The target is a bacterial transposase, possibly a single domain of it: MLSFTGALKVYAAMEPQDMRKSFNGLAAVVQEHLGGDPYQGALYLFTNKRRNRLKILFWDGTGLWVAAKRLEQGCFSWPQPSRSGQKRLSLTPEALALLTDGVDLKGAKMRPWYERE

The starting binder is a nanobody, numbered sequentially along its chain: EVKLVESGGGLVQPGGSLRLSCAASGSTSRMILMGWYRQTPGKQRDLVADITPGGGTYYGDSVKGRFTISRDNTKNTVYLQMNSLKPEDTAVYYCYGLSVSSNSYWGQGTQVTVSS

Computed backbone of the complex, before any changes:
Amino acid sequence: MLSFTGALKVYAAMEPQDMRKSFNGLAAVVQEHLGGDPYQGALYLFTNKRRNRLKILFWDGTGLWVAAKRLEQGCFSWPQPSRSGQKRLSLTPEALALLTDGVDLKGAKMRPWYERE
Amino acid sequence: EVKLVESGGGLVQPGGSLRLSCAASGSTSRMILMGWYRQTPGKQRDLVADITPGGGTYYGDSVKGRFTISRDNTKNTVYLQMNSLKPEDTAVYYCYGLSVSSNSYWGQGTQVTVSS
Repeated sequence: MLSFTGALKVYAAMEPQDMRKSFNGLAAVVQEHLGGDPYQGALYLFTNKRRNRLKILFWDGTGLWVAAKRLEQGCFSWPQPSRSGQKRLSLTPEALALLTDGVDLKGAKMRPWYERE
Repeated sequence: EVKLVESGGGLVQPGGSLRLSCAASGSTSRMILMGWYRQTPGKQRDLVADITPGGGTYYGDSVKGRFTISRDNTKNTVYLQMNSLKPEDTAVYYCYGLSVSSNSYWGQGTQVTVSS
């Protein structure tokens, strides 16, 4: 079969979250505040007020996962809402890669490759 | 520590096919996302294809319908089947992985050359 099935969807939550939330807490945010379904296989990204922590909630077909990263220095360059009151932003997979490496998405002509020695 | 190892690159005639493989080895970290980027000299890396454990896929417009990404359910291994290859597909192909620790990993790259 040459056609693909199932489109990858990636969403960033615009409002910061308490990073003590885990599986049920973040799934509730998706359902109640982001208008999403945490069990459809999309990736949902969350940060705290300081933007030094990242959590990714996703369903892999058999279970919910919460992946977590803490920056030891600096902050994630979290995307800005394009409209007042926007709760989530759809990201391309390229934007996901840039965000997790800490590159500013708004000014993303600077690629992660330039940071390698 | 995760290490990504690509294989399957090489020289092929236009219209031919190649199959790339990327195996994640090292630590037991599971990958949230694995995929392929490609780079020609003097250009930035372009996304070719991505896949999640749940089977969600993404393809760049220039390869859609010709390339197929797949994942081995029992291994941290992804495959890229490249059919109907064109000279424009000539590039270094890099495996990419995002781990459950939310760290990004890149392979060293494998050369694909499409030339008559």

Every structure and binding effect described here is a computed prediction, and nothing has been measured.

## Design 1: Y59Q

Y59Q replaces an aromatic ring in the binder's CDR2 with a polar amide. The starting nanobody has no reliably predicted position on the target, so Tyr59 has no known partners. The design ranks worse than the start. Its placement is just as uncertain, leaving no contacts to explain the drop.

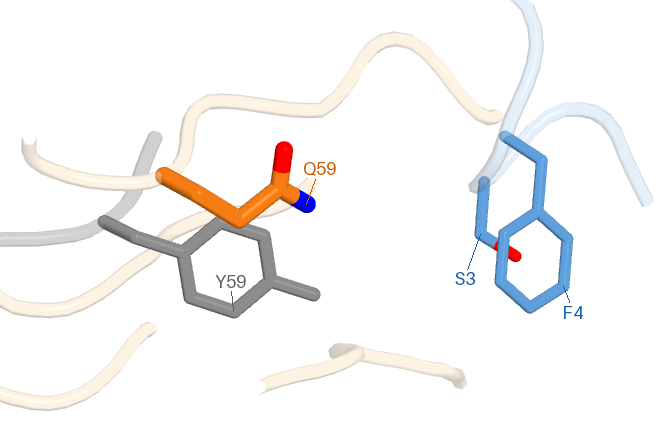
Y59Q near the target's Ser3 and Phe4, with the old side chain in gray, the new one in orange and target residues in blue. Only one of the repeated predictions is pictured each time, with dashes for its possible hydrogen bonds; some don't hold up in repeat predictions, and the text doesn't count them.

## Design 2: R30S

In CDR1, R30S trades a long, positively charged side chain, with no established contacts, for a small hydroxyl. This ranks worse than the start. The binder still has no dependable docking position, so the loss cannot be traced to a particular interaction.

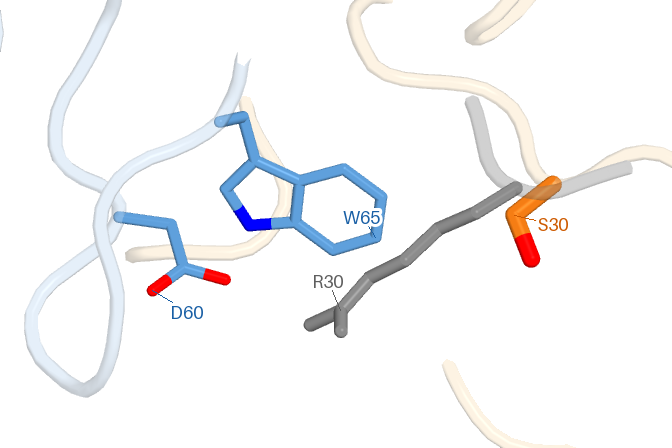
R30S with the target's Asp60 and Trp65.

## Design 3: G55D and Y59D

Two aspartates enter CDR2 in place of Gly55 and Tyr59, neither of which has a known partner. The pair ranks worse, and the complex remains uncertain. Added negative charge or lost glycine flexibility could be responsible, but the substitutions cannot be judged separately.

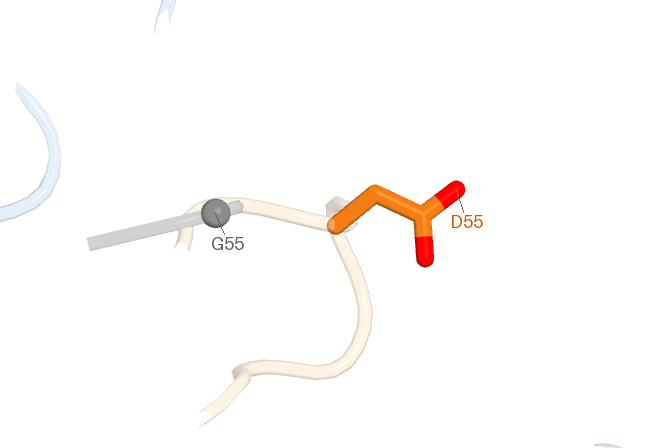
G55D, with no target residue close enough to be drawn.

## Design 4: G54H

G54H puts an imidazole ring on a CDR2 glycine whose contacts are likewise unknown. The result ranks worse than the start. No trustworthy interface appears, so the cause is unclear.

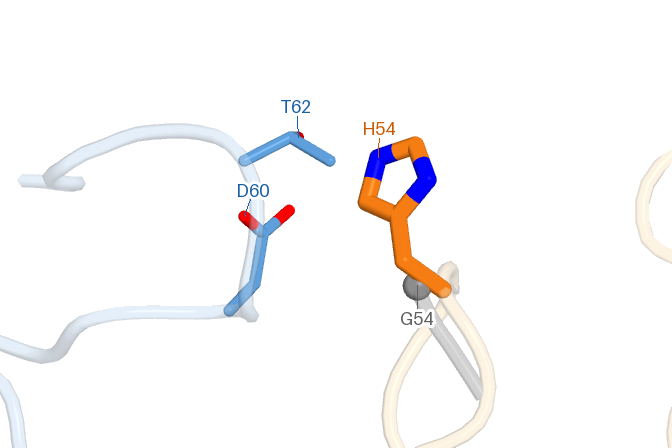
G54H near the target's Asp60 and Thr62, with the old binder laid onto the new pose.

## Design 5: Y59L

Y59L gives the binder's Tyr59, still without defined partners, a smaller hydrophobic replacement. The ranking is about level with the start, which remains the running best. Leu59 makes no lasting contact with the target, so the contacts do not explain why leucine is tolerated where glutamine is not.

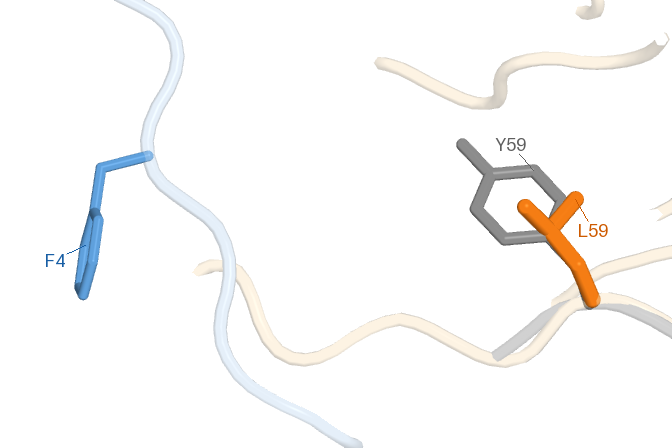
Y59L with the target's Phe4.

## Design 6: Y58I and S102A

Y58I puts a branched aliphatic side chain in CDR2, while S102A removes a hydroxyl from CDR3. Neither old residue has contacts that can be trusted. This design ranks far better and becomes the running best, carrying both substitutions forward.

The nanobody now has a well-defined predicted position. Its Ile58 rests against the target's Leu8 and Pro93, and its Ala102 meets Ala67 and Ala68 on a target strand. Both spots are nonpolar and plausibly suit compact side chains with no hydroxyl to bury, though neither substitution can be credited alone.

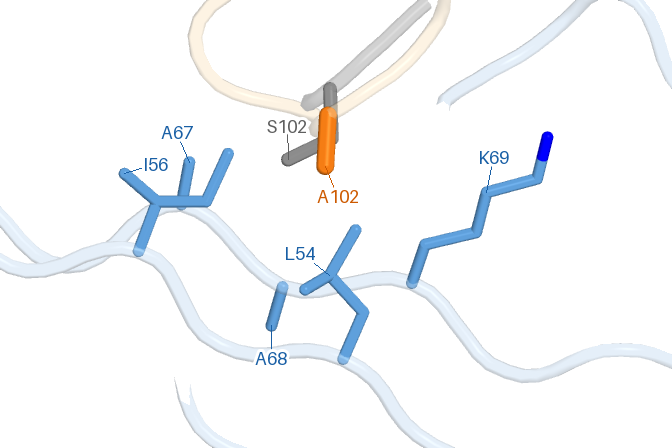
S102A among the target's Leu54, Ile56, Ala67, Ala68 and Lys69.

## Design 7: S101P

The binder's Ser101, in CDR3, only brushes the target's Ala67, Ala68 and Lys69. With S101P, the design ranks far worse than the running best, and its placement becomes unreliable. Proline restricts the backbone and lacks an amide hydrogen, which may keep the loop from lying along this strand.

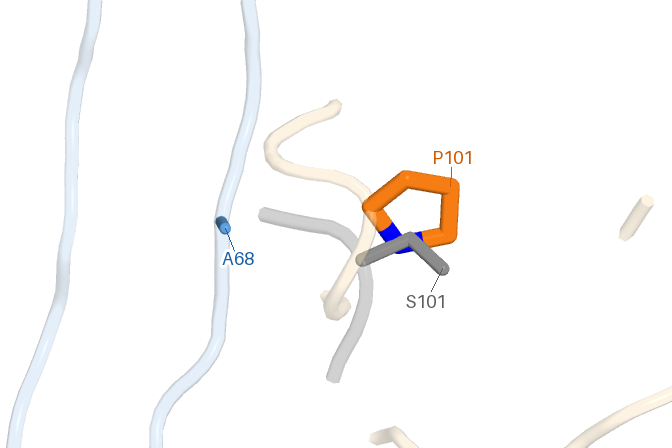
S101P beside the target's Ala68, with the variant laid onto the earlier design's pose.

## Design 8: D50Y and T57I

Both substitutions fall in CDR2. Asp50 lightly touches the target's Leu8 and Pro93, while Thr57 forms backbone-to-backbone hydrogen bonds with the target's Gly6 and Leu8. Together, D50Y and T57I rank worse.

Tyr50 leans on Pro93 and hydrogen bonds to its backbone, and the binder's Val100 gains a backbone bond with the target's Ala68. Ile57 keeps the bond to Leu8 but loses the one to Gly6. The gains do not add up to an improvement, and the contacts do not reveal which substitution is costly.

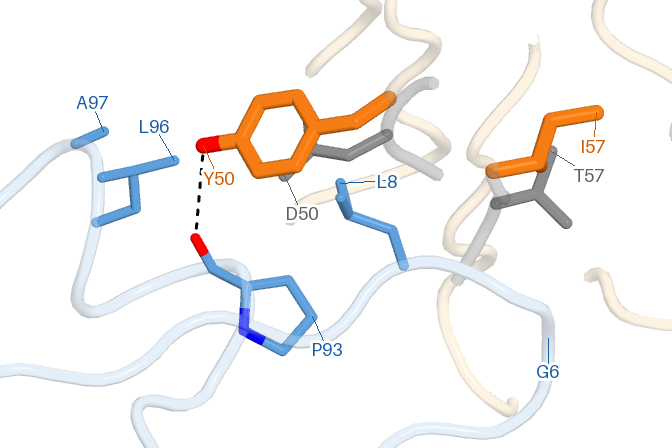
T57I and D50Y with the target's Gly6, Leu8, Pro93, Leu96 and Ala97.

## Design 9: S104D

S104D adds a negative charge in CDR3, where Ser104 sits against Thr100 on a target helix. The ranking is far worse, and the model can no longer place the binder with confidence. The next residue on that helix is Asp101, so repulsion between carboxylates is a likely cause.

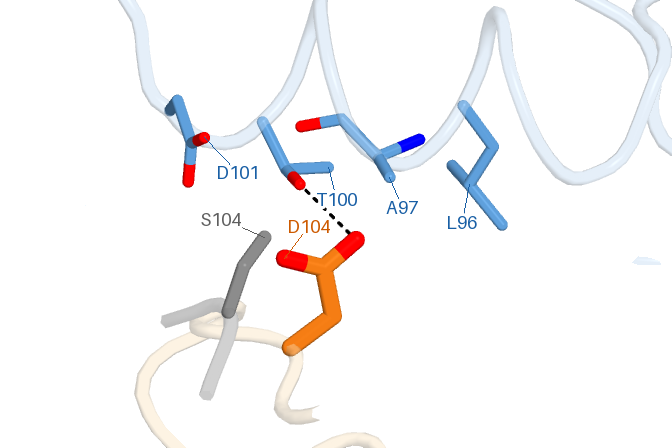
S104D with the target's Leu96, Ala97, Thr100 and Asp101.

## Design 10: A102D

The binder's Ala102 nestles against the target's Ala67 and Ala68, and A102D swaps its methyl for a larger, charged group. This design ranks far worse and loses its defined position. A carboxylate here would probably have to shed water against a nonpolar surface that offers little in return.

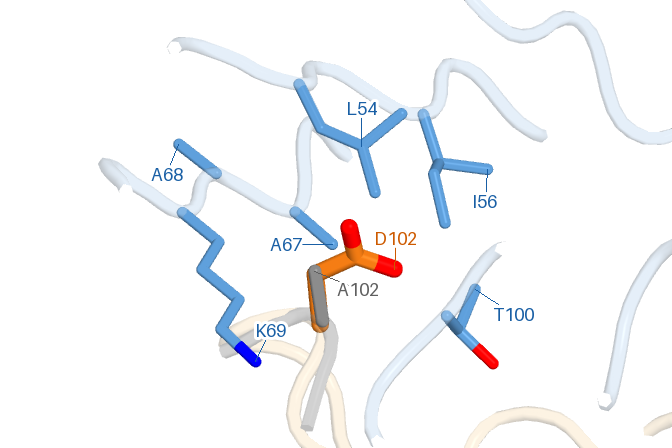
A102D among the target's Leu54, Ile56, Ala67, Ala68, Lys69 and Thr100, with the variant laid onto the earlier design's pose.

## Design 11: L33Y

L33Y enlarges a CDR1 leucine that grazes the target's Leu8 and Leu96. Against the running best, it ranks far worse. No dependable complex is predicted, which suggests that light contact need not mean there is room for a tyrosine.

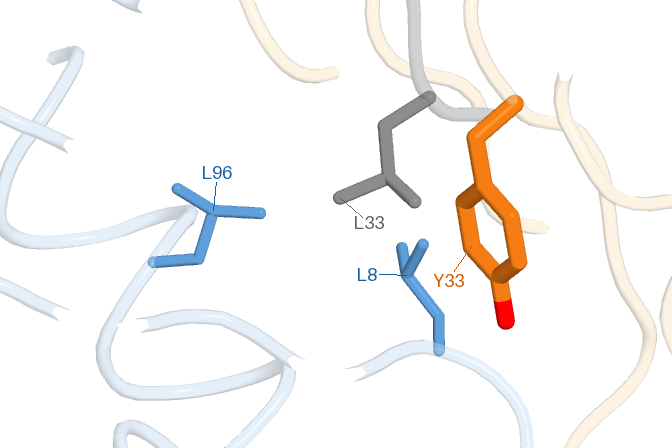
L33Y with the target's Leu8 and Leu96.

## Design 12: P53I

Pro53, in CDR2, has no consistent contact with the target. P53I ranks better and joins the running best. The new isoleucine reaches the target's Phe58 and Trp65, two aromatic residues on strands. Covering their rings with a hydrophobic side chain is the likely benefit, although removing proline may also relax the loop.

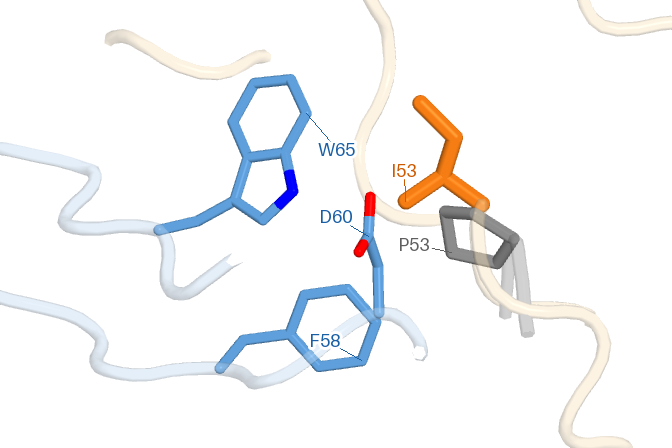
P53I with the target's Phe58, Asp60 and Trp65.

## Design 13: G56I

G56I adds a side chain to a CDR2 glycine that just skims the target's Phe4 and Leu8. The design ranks better, so it becomes the running best.

The binder's Ile56 fits against the target's Phe4, Leu8 and Gly41, apparently filling nonpolar space that glycine leaves empty. Elsewhere, the binder's Ile58 picks up the target's Ala7, while Ala102 gives up a contact with the target's Leu54.

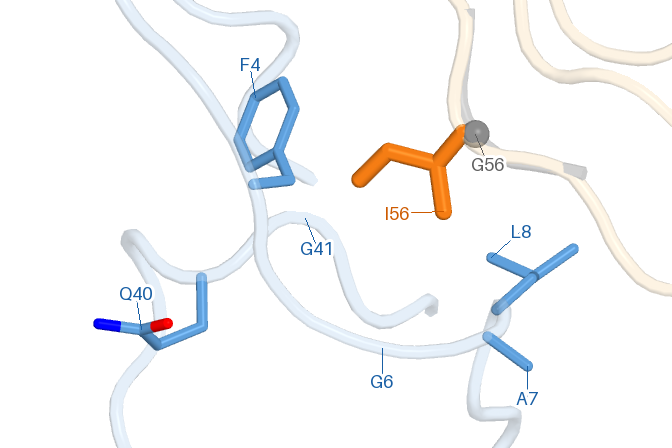
G56I among the target's Phe4, Gly6, Ala7, Leu8, Gln40 and Gly41.

## Design 14: L33Y

L33Y is now tested with isoleucines at binder positions 53 and 56. Leu33 still makes only glancing contact with the target's Leu8 and Leu96. The outcome is a far worse ranking.

Tyr33 presses against the target's Leu8, Leu43 and Phe58 and hydrogen bonds to the backbone of Gly41, but the whole binder shifts. Its Leu47 now meets the target's Ala7, and its Ile53 and Ile56 touch the target's Asp60. Framework contacts break: Tyr37 loses its hydrogen bond to the target's Pro93 backbone, and Leu47 loses its packing against Pro93 and its bond to Glu94. The ring seems to find room only by displacing the rest of the interface.

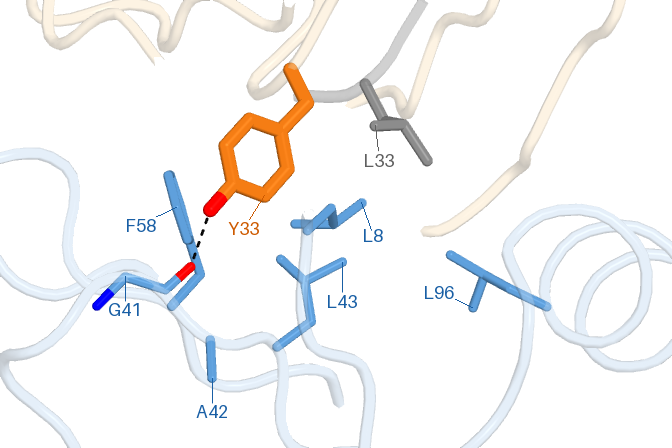
L33Y with the target's Leu8, Gly41, Ala42, Leu43, Phe58 and Leu96.

## Design 15: T57M

T57M lengthens a CDR2 residue whose backbone hydrogen bonds to that of the target's Leu8. The design ranks about the same, and the running best keeps its threonine. Met57 preserves the bond, and the binder's Ser104 gains one to the backbone of the target's Thr100. Position 57 appears to work through its main chain, which would explain why this swap matters little.

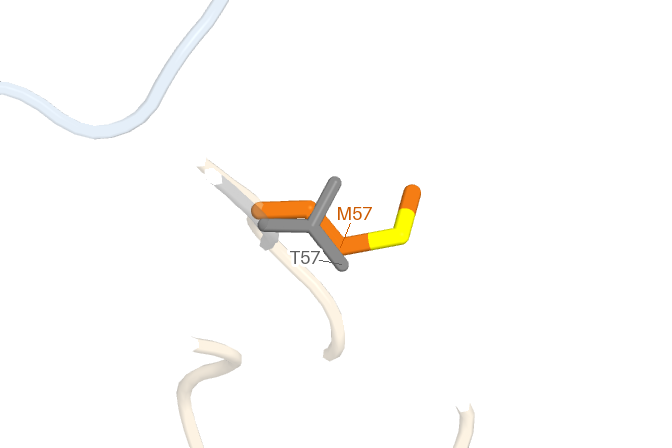
T57M, with no target residue near enough to be shown.

## Design 16: L33Y and G54P

Here L33Y is paired with G54P in CDR2. Leu33 is in slight contact with the target's Leu8 and Leu96, as Gly54 is with the target's Phe4 and Asp60. The combination ranks far worse and has no reliable placement. Tyr33 could account for that, given its results alone, so the effect of proline is unknown.

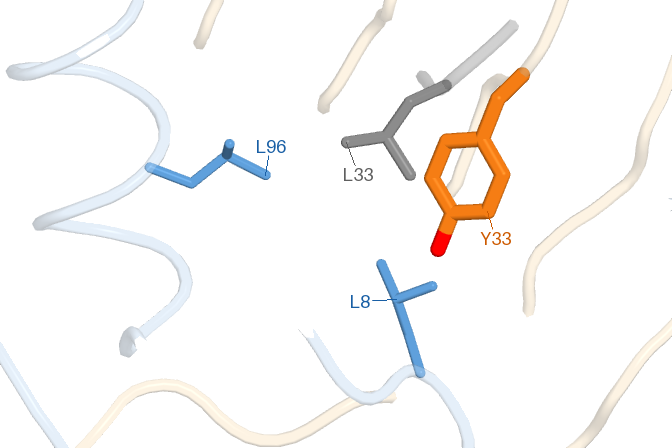
L33Y beside the target's Leu8 and Leu96.

## Design 17: Y96E

At the base of CDR3, the binder's Tyr96 lies against the target's Ala97 and hydrogen bonds to its Thr100. Y96E ranks far worse than the running best. Glu96 keeps no stable contact with the target, probably because it lacks both the ring's flat surface and its hydroxyl donor, and brings negative charge toward a helix carrying Asp101.

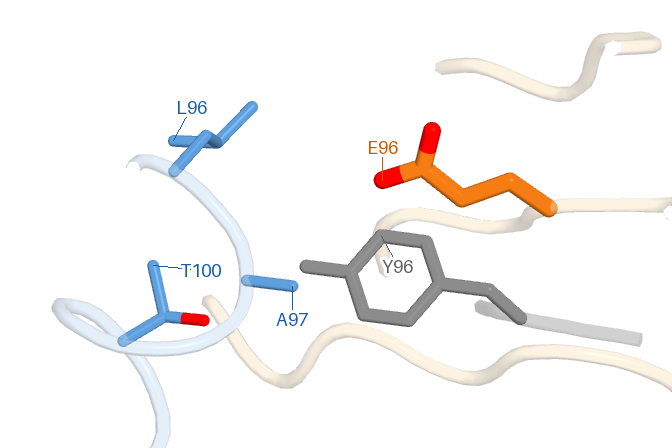
Y96E with the target's Leu96, Ala97 and Thr100.

## What this target wants

The overall best is design 13, which combines P53I, G56I, Y58I and S102A. It ranks far better than the start and has a confidently predicted interface.

Its sequence is: EVKLVESGGGLVQPGGSLRLSCAASGSTSRMILMGWYRQTPGKQRDLVADITIGGITIYGDSVKGRFTISRDNTKNTVYLQMNSLKPEDTAVYYCYGLSVSANSYWGQGTQVTVSS

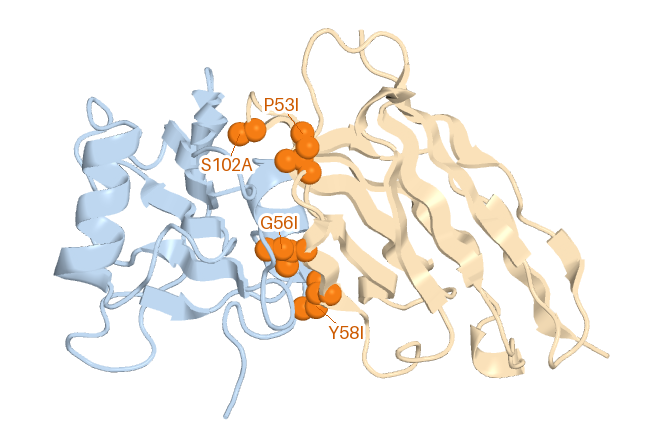
The whole final complex, with the target in pale blue, the binder in pale orange and side chains that differ from the start as orange spheres.

The predictions favor aliphatic side chains in CDR2. The binder's Ile53, alongside Ile32 from CDR1, covers the target's Phe58 and Trp65. The binder's Ile56 and Ile58 gather around the target's Leu8, while position 57 holds that residue through a backbone bond and accepts threonine or methionine.

In CDR3, they favor small, uncharged residues along the target's strand. The binder's Val100 touches the target's Trp65 and pairs with the Ala68 backbone, Ala102 meets Ala67 and Ala68, and Asn103 hydrogen bonds to Lys69.

The target's helix is met by aromatic rings and hydrogen bond donors. The binder's Tyr37 and Leu47 engage Pro93 and Glu94, while its Tyr96, Ser104 and Trp106 address Ala97, Thr100 and Asp101. Nearby, the binder's Asp46 forms a salt bridge with the target's Arg111, though it also sits close to the like-charged Glu94.

The predictions argue against acidic residues at binder positions 96, 102 and 104, proline at 101 and tyrosine at 33. They favor filling nonpolar gaps while leaving the backbone pairing and framework contacts in place.